The starting design was an antibody Fv against ApaG, a protein associated with Co2+ and Mg2+ efflux.

Target sequence: MVQQVTNGIKISAKSTYNGILQQNNQLYYSFNYYISIENESQDTVKLTRRFWTIYDSLSNIDFVEGEGVVGQTPILRPKDQYTYRSNCFLSSTFGAMKGFYKMIDIHTQEEFLVAIPTFQLTTTPSLN

Starting design: VH: QVQLVQSGAEVKKPGSSVKVSCKASGGSFSSATIHWVRQAPGQGLEWIGRIVPINDYTNYNQKFKGRATITADKSTSTAYMELSSLRSEDTAVYYCARRKKRSVGALDYWGQGTLVTVSS VL: QIQLTQSPSSLSASVGDRVTITCSASSSVVLLYWYQQKPGKAPKAWIYYEKPADSGVPSRFSGSGSGTDYTLTISSLQPEDFATYYCQQTTKKTWTFGGGTKVEIK

The two are predicted to dock like this:
Amino acid sequence: MVQQVTNGIKISAKSTYNGILQQNNQLYYSFNYYISIENESQDTVKLTRRFWTIYDSLSNIDFVEGEGVVGQTPILRPKDQYTYRSNCFLSSTFGAMKGFYKMIDIHTQEEFLVAIPTFQLTTTPSLN
Amino acid sequence: QVQLVQSGAEVKKPGSSVKVSCKASGGSFSSATIHWVRQAPGQGLEWIGRIVPINDYTNYNQKFKGRATITADKSTSTAYMELSSLRSEDTAVYYCARRKKRSVGALDYWGQGTLVTVSS
Amino acid sequence: QIQLTQSPSSLSASVGDRVTITCSASSSVVLLYWYQQKPGKAPKAWIYYEKPADSGVPSRFSGSGSGTDYTLTISSLQPEDFATYYCQQTTKKTWTFGGGTKVEIK
């Protein structure tokens, strides 16, 4: 598990290997990743967009962006926590994800970014 | 196609004030954030402050706190930056700028700049 | 407030050279932006982190770095690339520019 605090917002990330998936005669390595978002600021904020950079050791770097997370744009008051799970498929046994969220302060309508710390996607269990 | 058109060049005396306008078109004004950035001759870029027009929320670079006032008029889609107690070191090109709505947040649209000259 | 230090402040290079510009932050930043500015013109957003700002940015430009140390690289300098380059970062309340790096013809 890795953590990073940006603008009073703590992001925690971890991943687990979820096995092989065969689709159209292609093999993919499936990973679940778990994100926890904790508002340690004094402001009420809304997560509006996500931006991902996905590293796959046998493929080009992929960039993914969209509205919200898992179909939602959560609002976090001070001390609120929001947790979600999602999936990533790689063509290889090793990669990584990193990125950021765009958030808005509900009161001021000010937009700002929150970093998502880099976490590994690997089929090999951690030795530490 | 967002466009930002600024008011014309001005010559001012030390101790006076200047108010530069920035008229926006081609996008939502009230939900945008309008920034002001200046550049003295031969120098780098310096952030002055910004406004969120929907609620008039402002933030300023500490260097300009007490001298700079940023306002917006939603009915005319125009932002203003007023700088008071002018000094010769305030001679600069003043820019307004804003982000693309769905981008990662750089200043993507810039006005043409307004030269303000402060001389006695 | 985070301070950005660009290095070098200026450089001279020939067409075809590989050019590297650095930007160091006083503390970790979320995202570092690069702008290109030509004389008499407003700055243009150029590189968002590792990604070009739009399709008009030539592929010879790339950004890299993390935490406090960032670089802008031009793999093969072209005549139209002679300009001043600025790094920039934001916090929730404030924005900071680097001092700029002027790239000149040798």

All structures and binding effects here were predicted from computed models, not measured. Residues are numbered sequentially along each chain, rather than by an antibody scheme.

The Fv sat across the target's strands and adjoining loops. Heavy-chain CDR-H2 lay along target H107 to E110, while CDR-H3 reached target R49, F51 and K102. Light-chain CDR-L1 covered target T6, F100, L113 and A115, CDR-L2 met target Y55, E65 and K98, and CDR-L3 reached the region around target N7. This design was the first baseline, the running best on which each step was built and against which it was judged.

## Step 1: Heavy-chain Y57Q + S103E

The predicted binding change for heavy-chain Y57Q + S103E was a large decrease. The tyrosine had rested against target T108, and the serine had made a backbone hydrogen bond with target K102. The variant had no reliable pose, and this step alone could not separate the swaps.

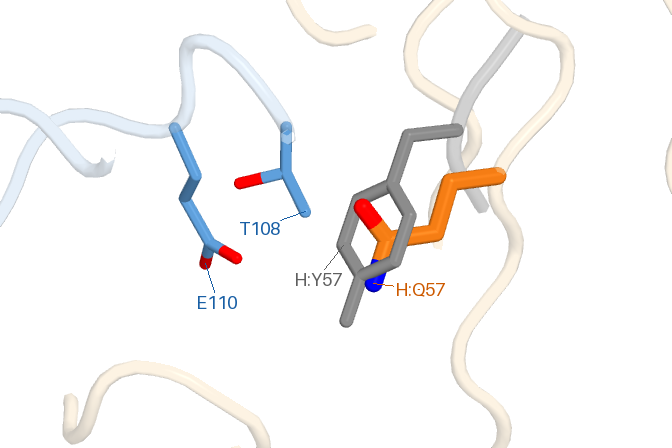
Heavy-chain Y57Q near target T108 and E110, with the old side chain gray, the new one orange and target residues blue. The close-ups each come from a single predicted structure, whose polar contacts are dashed; the description keeps to bonds found in a majority of the models.

## Step 2: Heavy-chain Y57Q

Carrying heavy-chain Y57Q alone, the binder was predicted to attach far less firmly. Its placement was again uncertain. This swap was enough for a large loss, perhaps because flexible, polar glutamine could not replace a flat ring against target T108.

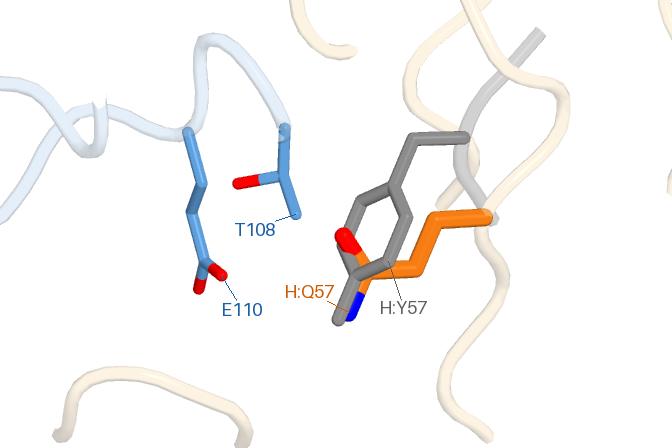
Heavy-chain Y57Q beside target T108 and E110.

## Step 3: Heavy-chain R50D

Put simply, heavy-chain R50D left the binder predicted to stick about as before. The salt bridge to target E110 disappeared, as did some light-chain packing. However, heavy-chain N59 gained a hydrogen bond to that glutamate, which may have compensated. The baseline stayed unchanged.

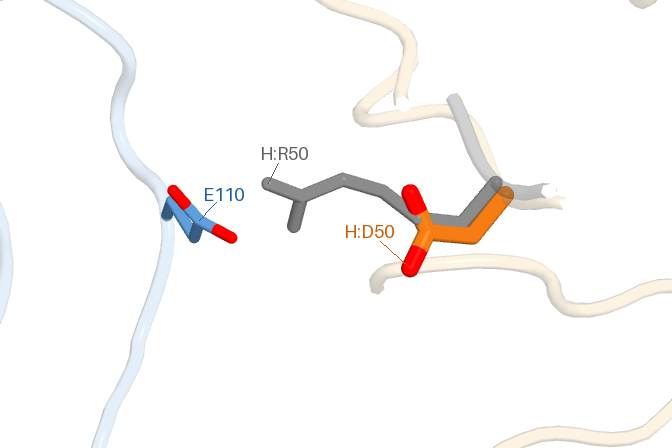
Heavy-chain R50D beside target E110.

## Step 4: Heavy-chain I54W + light-chain E50R

For heavy-chain I54W + light-chain E50R, the computed change was a large drop in binding. The isoleucine had touched target Q109, and the glutamate had hydrogen-bonded to target Y55. No dependable pose emerged. Tryptophan's bulk, a new positive charge near target K98, or both could have been responsible.

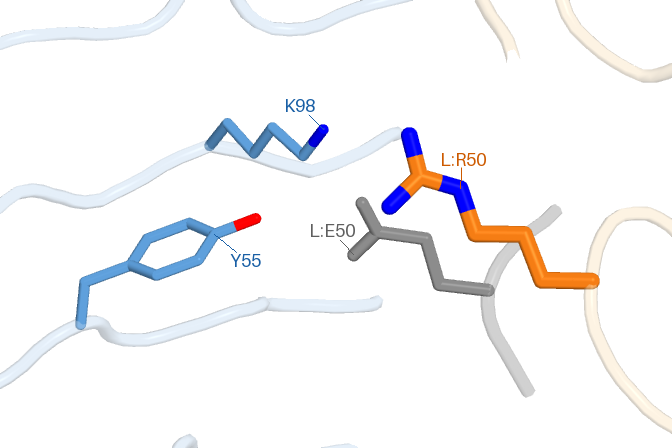
Light-chain E50R with target Y55 and K98.

## Step 5: Heavy-chain V104T

With heavy-chain V104T, the binder was expected to attach less firmly. Valine had packed against target F51, whereas the variant could not be placed with confidence. Threonine has nearly the same shape but trades a methyl for a hydroxyl, suggesting that this aromatic patch preferred a nonpolar partner.

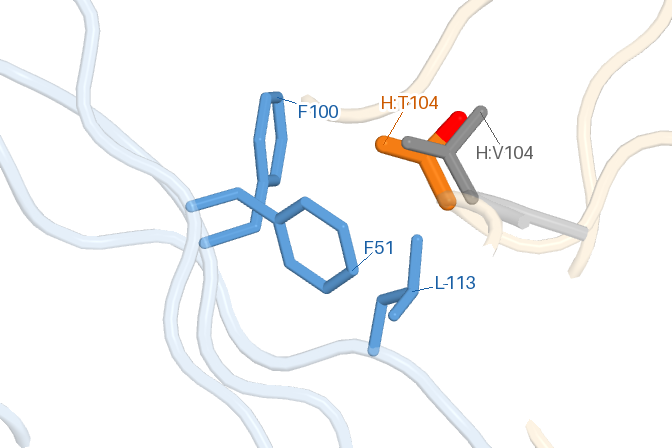
Heavy-chain V104T with target F51, F100 and L113.

## Step 6: Light-chain K51N

Light-chain K51N made the binder stick less tightly in the prediction. Lysine had formed a salt bridge with target E65, which short, neutral asparagine cannot reproduce. That was a plausible cause, although the new contacts were uncertain.

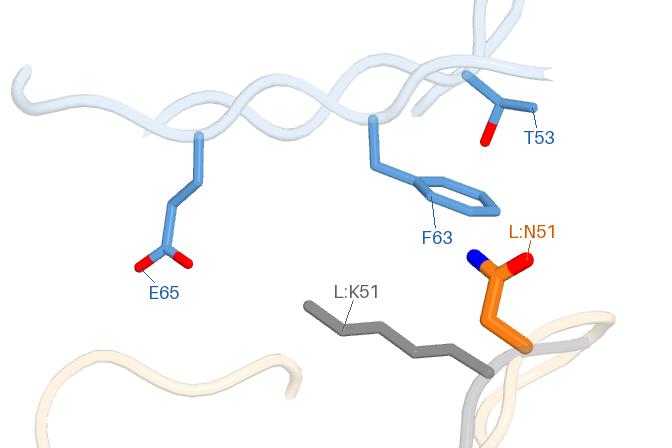
Light-chain K51N with target T53, F63 and E65.

## Step 7: Heavy-chain Y57E

The modelled effect of heavy-chain Y57E was a large decrease in binding. No trustworthy pose was found. Like glutamine, glutamate removed the ring that had lain against target T108. Its charge may also have repelled target E110, but the neutral swap had fared badly too.

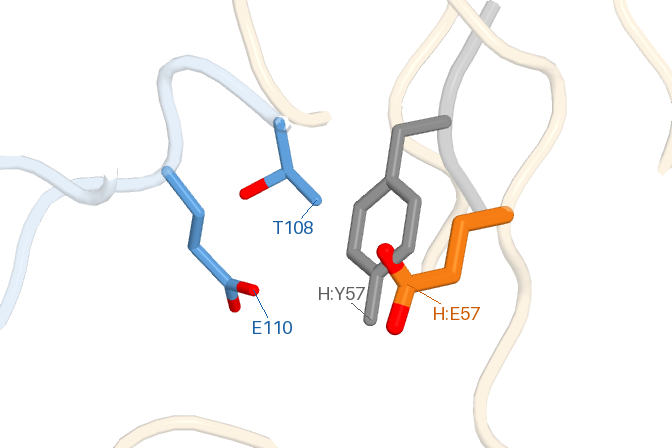
Heavy-chain Y57E beside target T108 and E110.

## Step 8: Heavy-chain Y57F

Carrying heavy-chain Y57F, the binder was predicted to attach about as firmly. Phenylalanine kept the packing against target T108 and also reached target E110. Together, the swaps here suggested that the ring mattered and its hydroxyl was dispensable. The starting design remained the baseline.

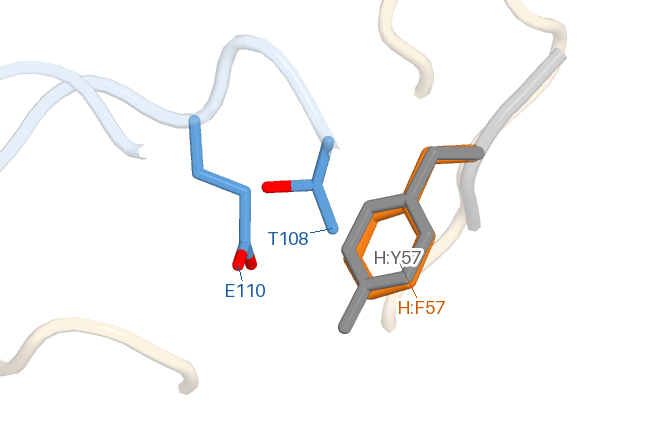
Heavy-chain Y57F beside target T108 and E110.

## Step 9: Heavy-chain R102D

In short, heavy-chain R102D was predicted to make the binder stick more tightly. Arginine had pressed a positive charge against target R49. Aspartate kept the packing and added a backbone hydrogen bond with that residue, although heavy-chain K101 lost its own with target K102. Relief of repulsion probably explained the gain, and this variant became the baseline.

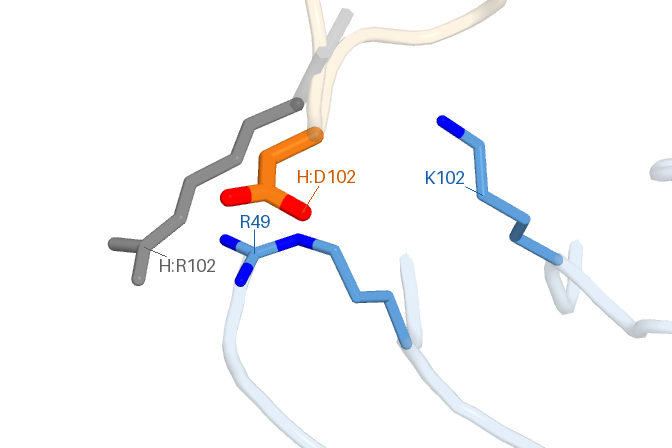
Heavy-chain R102D with target R49 and K102.

## Step 10: Heavy-chain N55T + R99D

The predicted binding change for heavy-chain N55T + R99D was an increase. Asparagine had hydrogen-bonded to the backbone of target H107 and T108. Threonine kept only the T108 bond but extended its packing to target Q109, while heavy-chain V52 gained contact with target E110.

Heavy-chain R99 had only grazed target E111, and aspartate put a like charge near it, which offered no obvious benefit. Neither swap was tested alone, so neither could take the credit. Both entered the baseline.

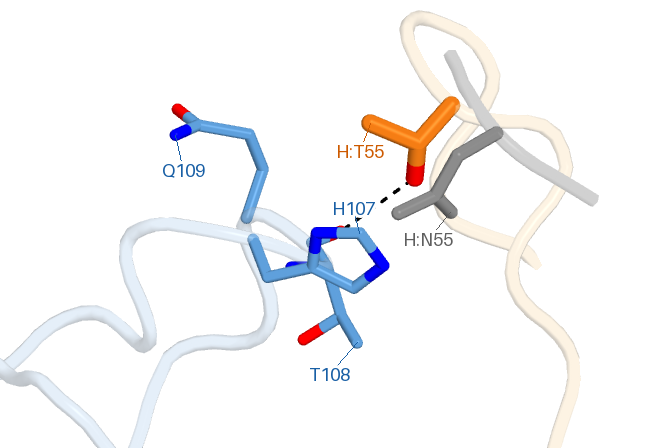
Heavy-chain N55T with target H107, T108 and Q109.

## Step 11: Heavy-chain V52A + light-chain K92N

With heavy-chain V52A + light-chain K92N, the binder was expected to hold on less firmly. Valine had packed against target Q109 and E110, whereas alanine only brushed target T108 and Q109. Lysine had formed salt bridges with target D43 and D105, made a backbone hydrogen bond with N7, and lain against N7, E110 and F112. Asparagine scarcely reached target N7. Both swaps thinned the interface, so either could have contributed, and new contacts elsewhere apparently did not make up the loss.

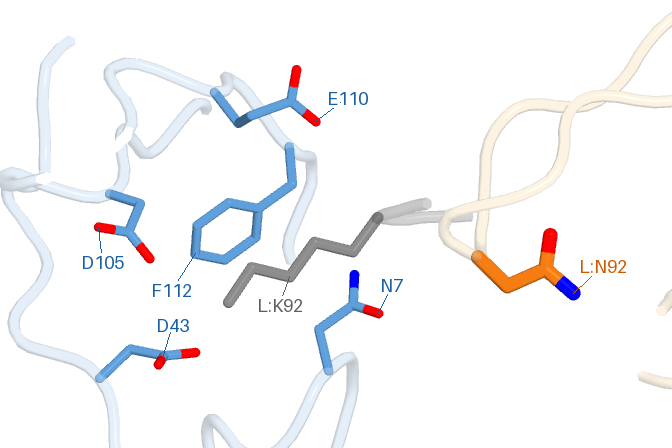
Light-chain K92N with target N7, D43, D105, E110 and F112.

## Step 12: Heavy-chain I54T

Put simply, heavy-chain I54T left the modelled binder sticking much as before. Isoleucine's packing against target Q109 dwindled to a faint touch with threonine, suggesting that this contact contributed little. The swap was not kept.

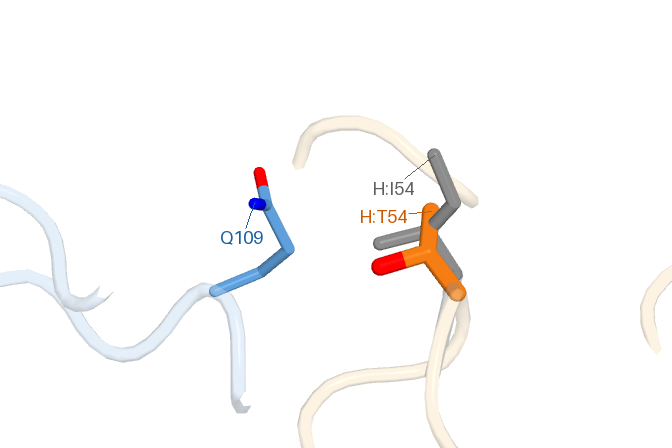
Heavy-chain I54T beside target Q109.

## Step 13: Heavy-chain I54V

For heavy-chain I54V, the computed binding change was essentially none. Valine, one carbon smaller, preserved the contact with target Q109. The position thus tolerated both smaller branched residues, and the baseline retained isoleucine.

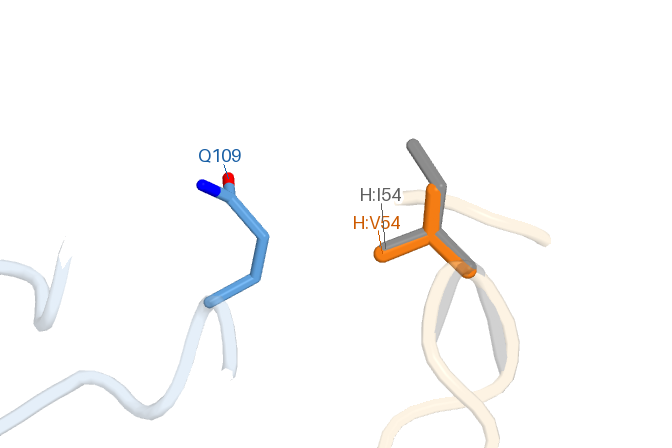
Heavy-chain I54V beside target Q109.

## Step 14: Heavy-chain R50E

Carrying heavy-chain R50E, the binder was predicted to attach far less firmly. An acid replaced the salt-bridge partner of target E110, and no reliable pose resulted. Charge reversal alone could not explain this, since aspartate had been tolerated. The longer glutamate may have brought the like charges closer, though the two swaps were also made on different baselines.

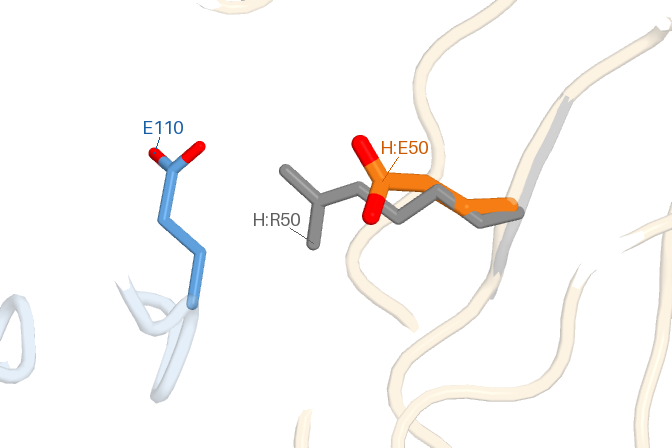
Heavy-chain R50E near target E110, with the variant laid onto the earlier design's pose.

## Step 15: Heavy-chain D102H

Heavy-chain D102H was expected to leave the binder sticking about as tightly. In this baseline, aspartate had both a salt bridge and a backbone hydrogen bond with target R49, while histidine kept only the packing. Because histidine is mostly neutral, this suggested that removing arginine had mattered more than adding an acid. Aspartate stayed.

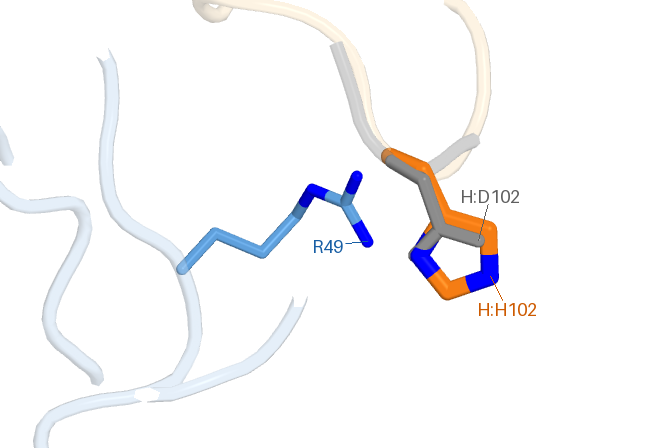
Heavy-chain D102H beside target R49.

## Step 16: Heavy-chain S103W

The modelled effect of heavy-chain S103W was a decrease in binding. Serine's backbone hydrogen bond with target K102 gave way to tryptophan packing against target F51. Heavy-chain V104 shifted from that ring to target K102 and E111, and heavy-chain D102 lost its packing and salt bridge with target R49. Although heavy-chain K101 regained its bond with target K102, the bulky ring seemed to disrupt more than it added.

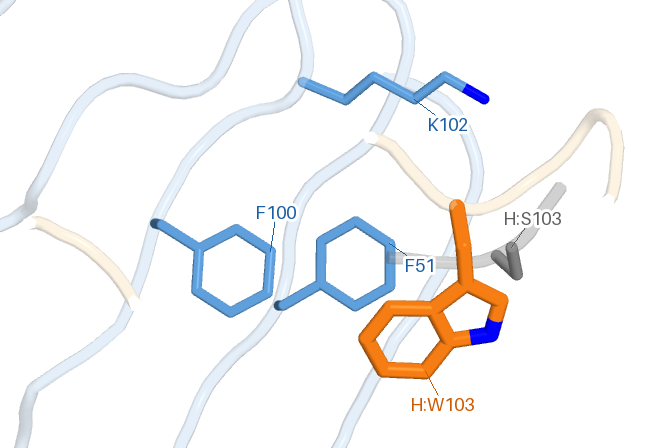
Heavy-chain S103W with target F51, F100 and K102.

## Step 17: Light-chain L31A

With light-chain L31A, the binder was predicted to attach far more firmly. Leucine had touched target F100 and L113, while alanine touched only F100. Nearby, light-chain Y49 left target K98 to lie against target F63 and F100, light-chain E50 gained a salt bridge with target K98, and light-chain V30 lost contact with target A115. The smaller side chain may have let CDR-L2 settle more favorably. This variant became the baseline.

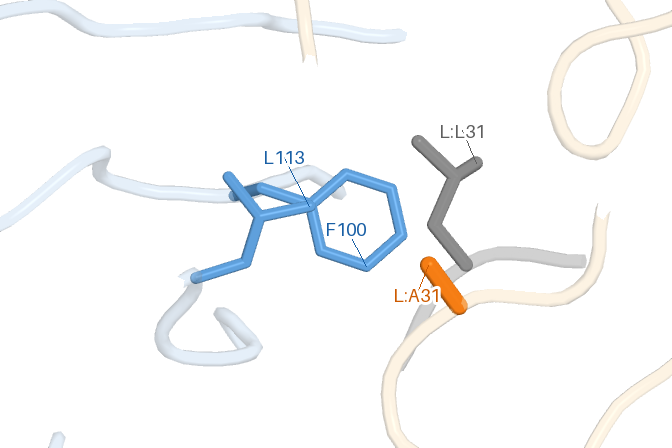
Light-chain L31A with target F100 and L113.

## The resulting design

The best design carried heavy-chain N55T + R99D + R102D and light-chain L31A. Its interface was confidently modelled, and its predicted binding was far better than the start's.

Final design: VH: QVQLVQSGAEVKKPGSSVKVSCKASGGSFSSATIHWVRQAPGQGLEWIGRIVPITDYTNYNQKFKGRATITADKSTSTAYMELSSLRSEDTAVYYCARDKKDSVGALDYWGQGTLVTVSS VL: QIQLTQSPSSLSASVGDRVTITCSASSSVVALYWYQQKPGKAPKAWIYYEKPADSGVPSRFSGSGSGTDYTLTISSLQPEDFATYYCQQTTKKTWTFGGGTKVEIK

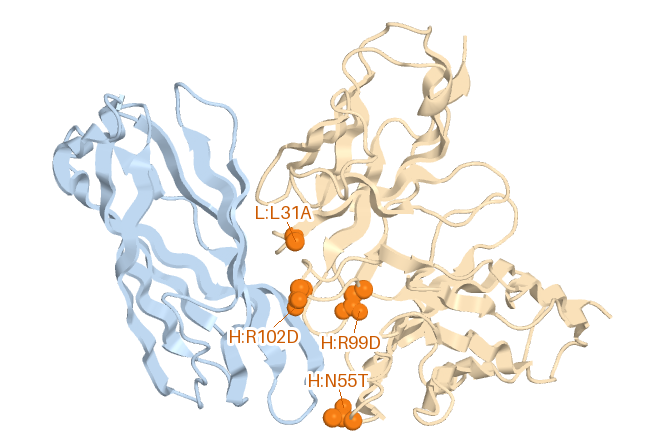
The whole final complex, with the target pale blue, the binder pale orange and side chains that differ from the start as orange spheres.

On the heavy chain, the predictions favored an aromatic ring at 57 against target T108, a nonpolar side chain at 104 against target F51, and aspartate or histidine at 102 beside target R49. Heavy-chain T55 and D99 were favored as a pair, and position 54 accepted smaller branched residues. On the light chain, they favored a small residue at 31 by target F100 and lysine at 51 opposite target E65. Support for keeping light-chain E50 and K92 and heavy-chain V52 came only from their contacts and from paired swaps.

The heavy-chain choices to avoid, by these predictions, were glutamine or glutamate at 57, glutamate at 50, arginine at 102, tryptophan at 103 and threonine at 104. Overall, the models favored compatible charges and nonpolar packing compact enough to leave neighboring residues room.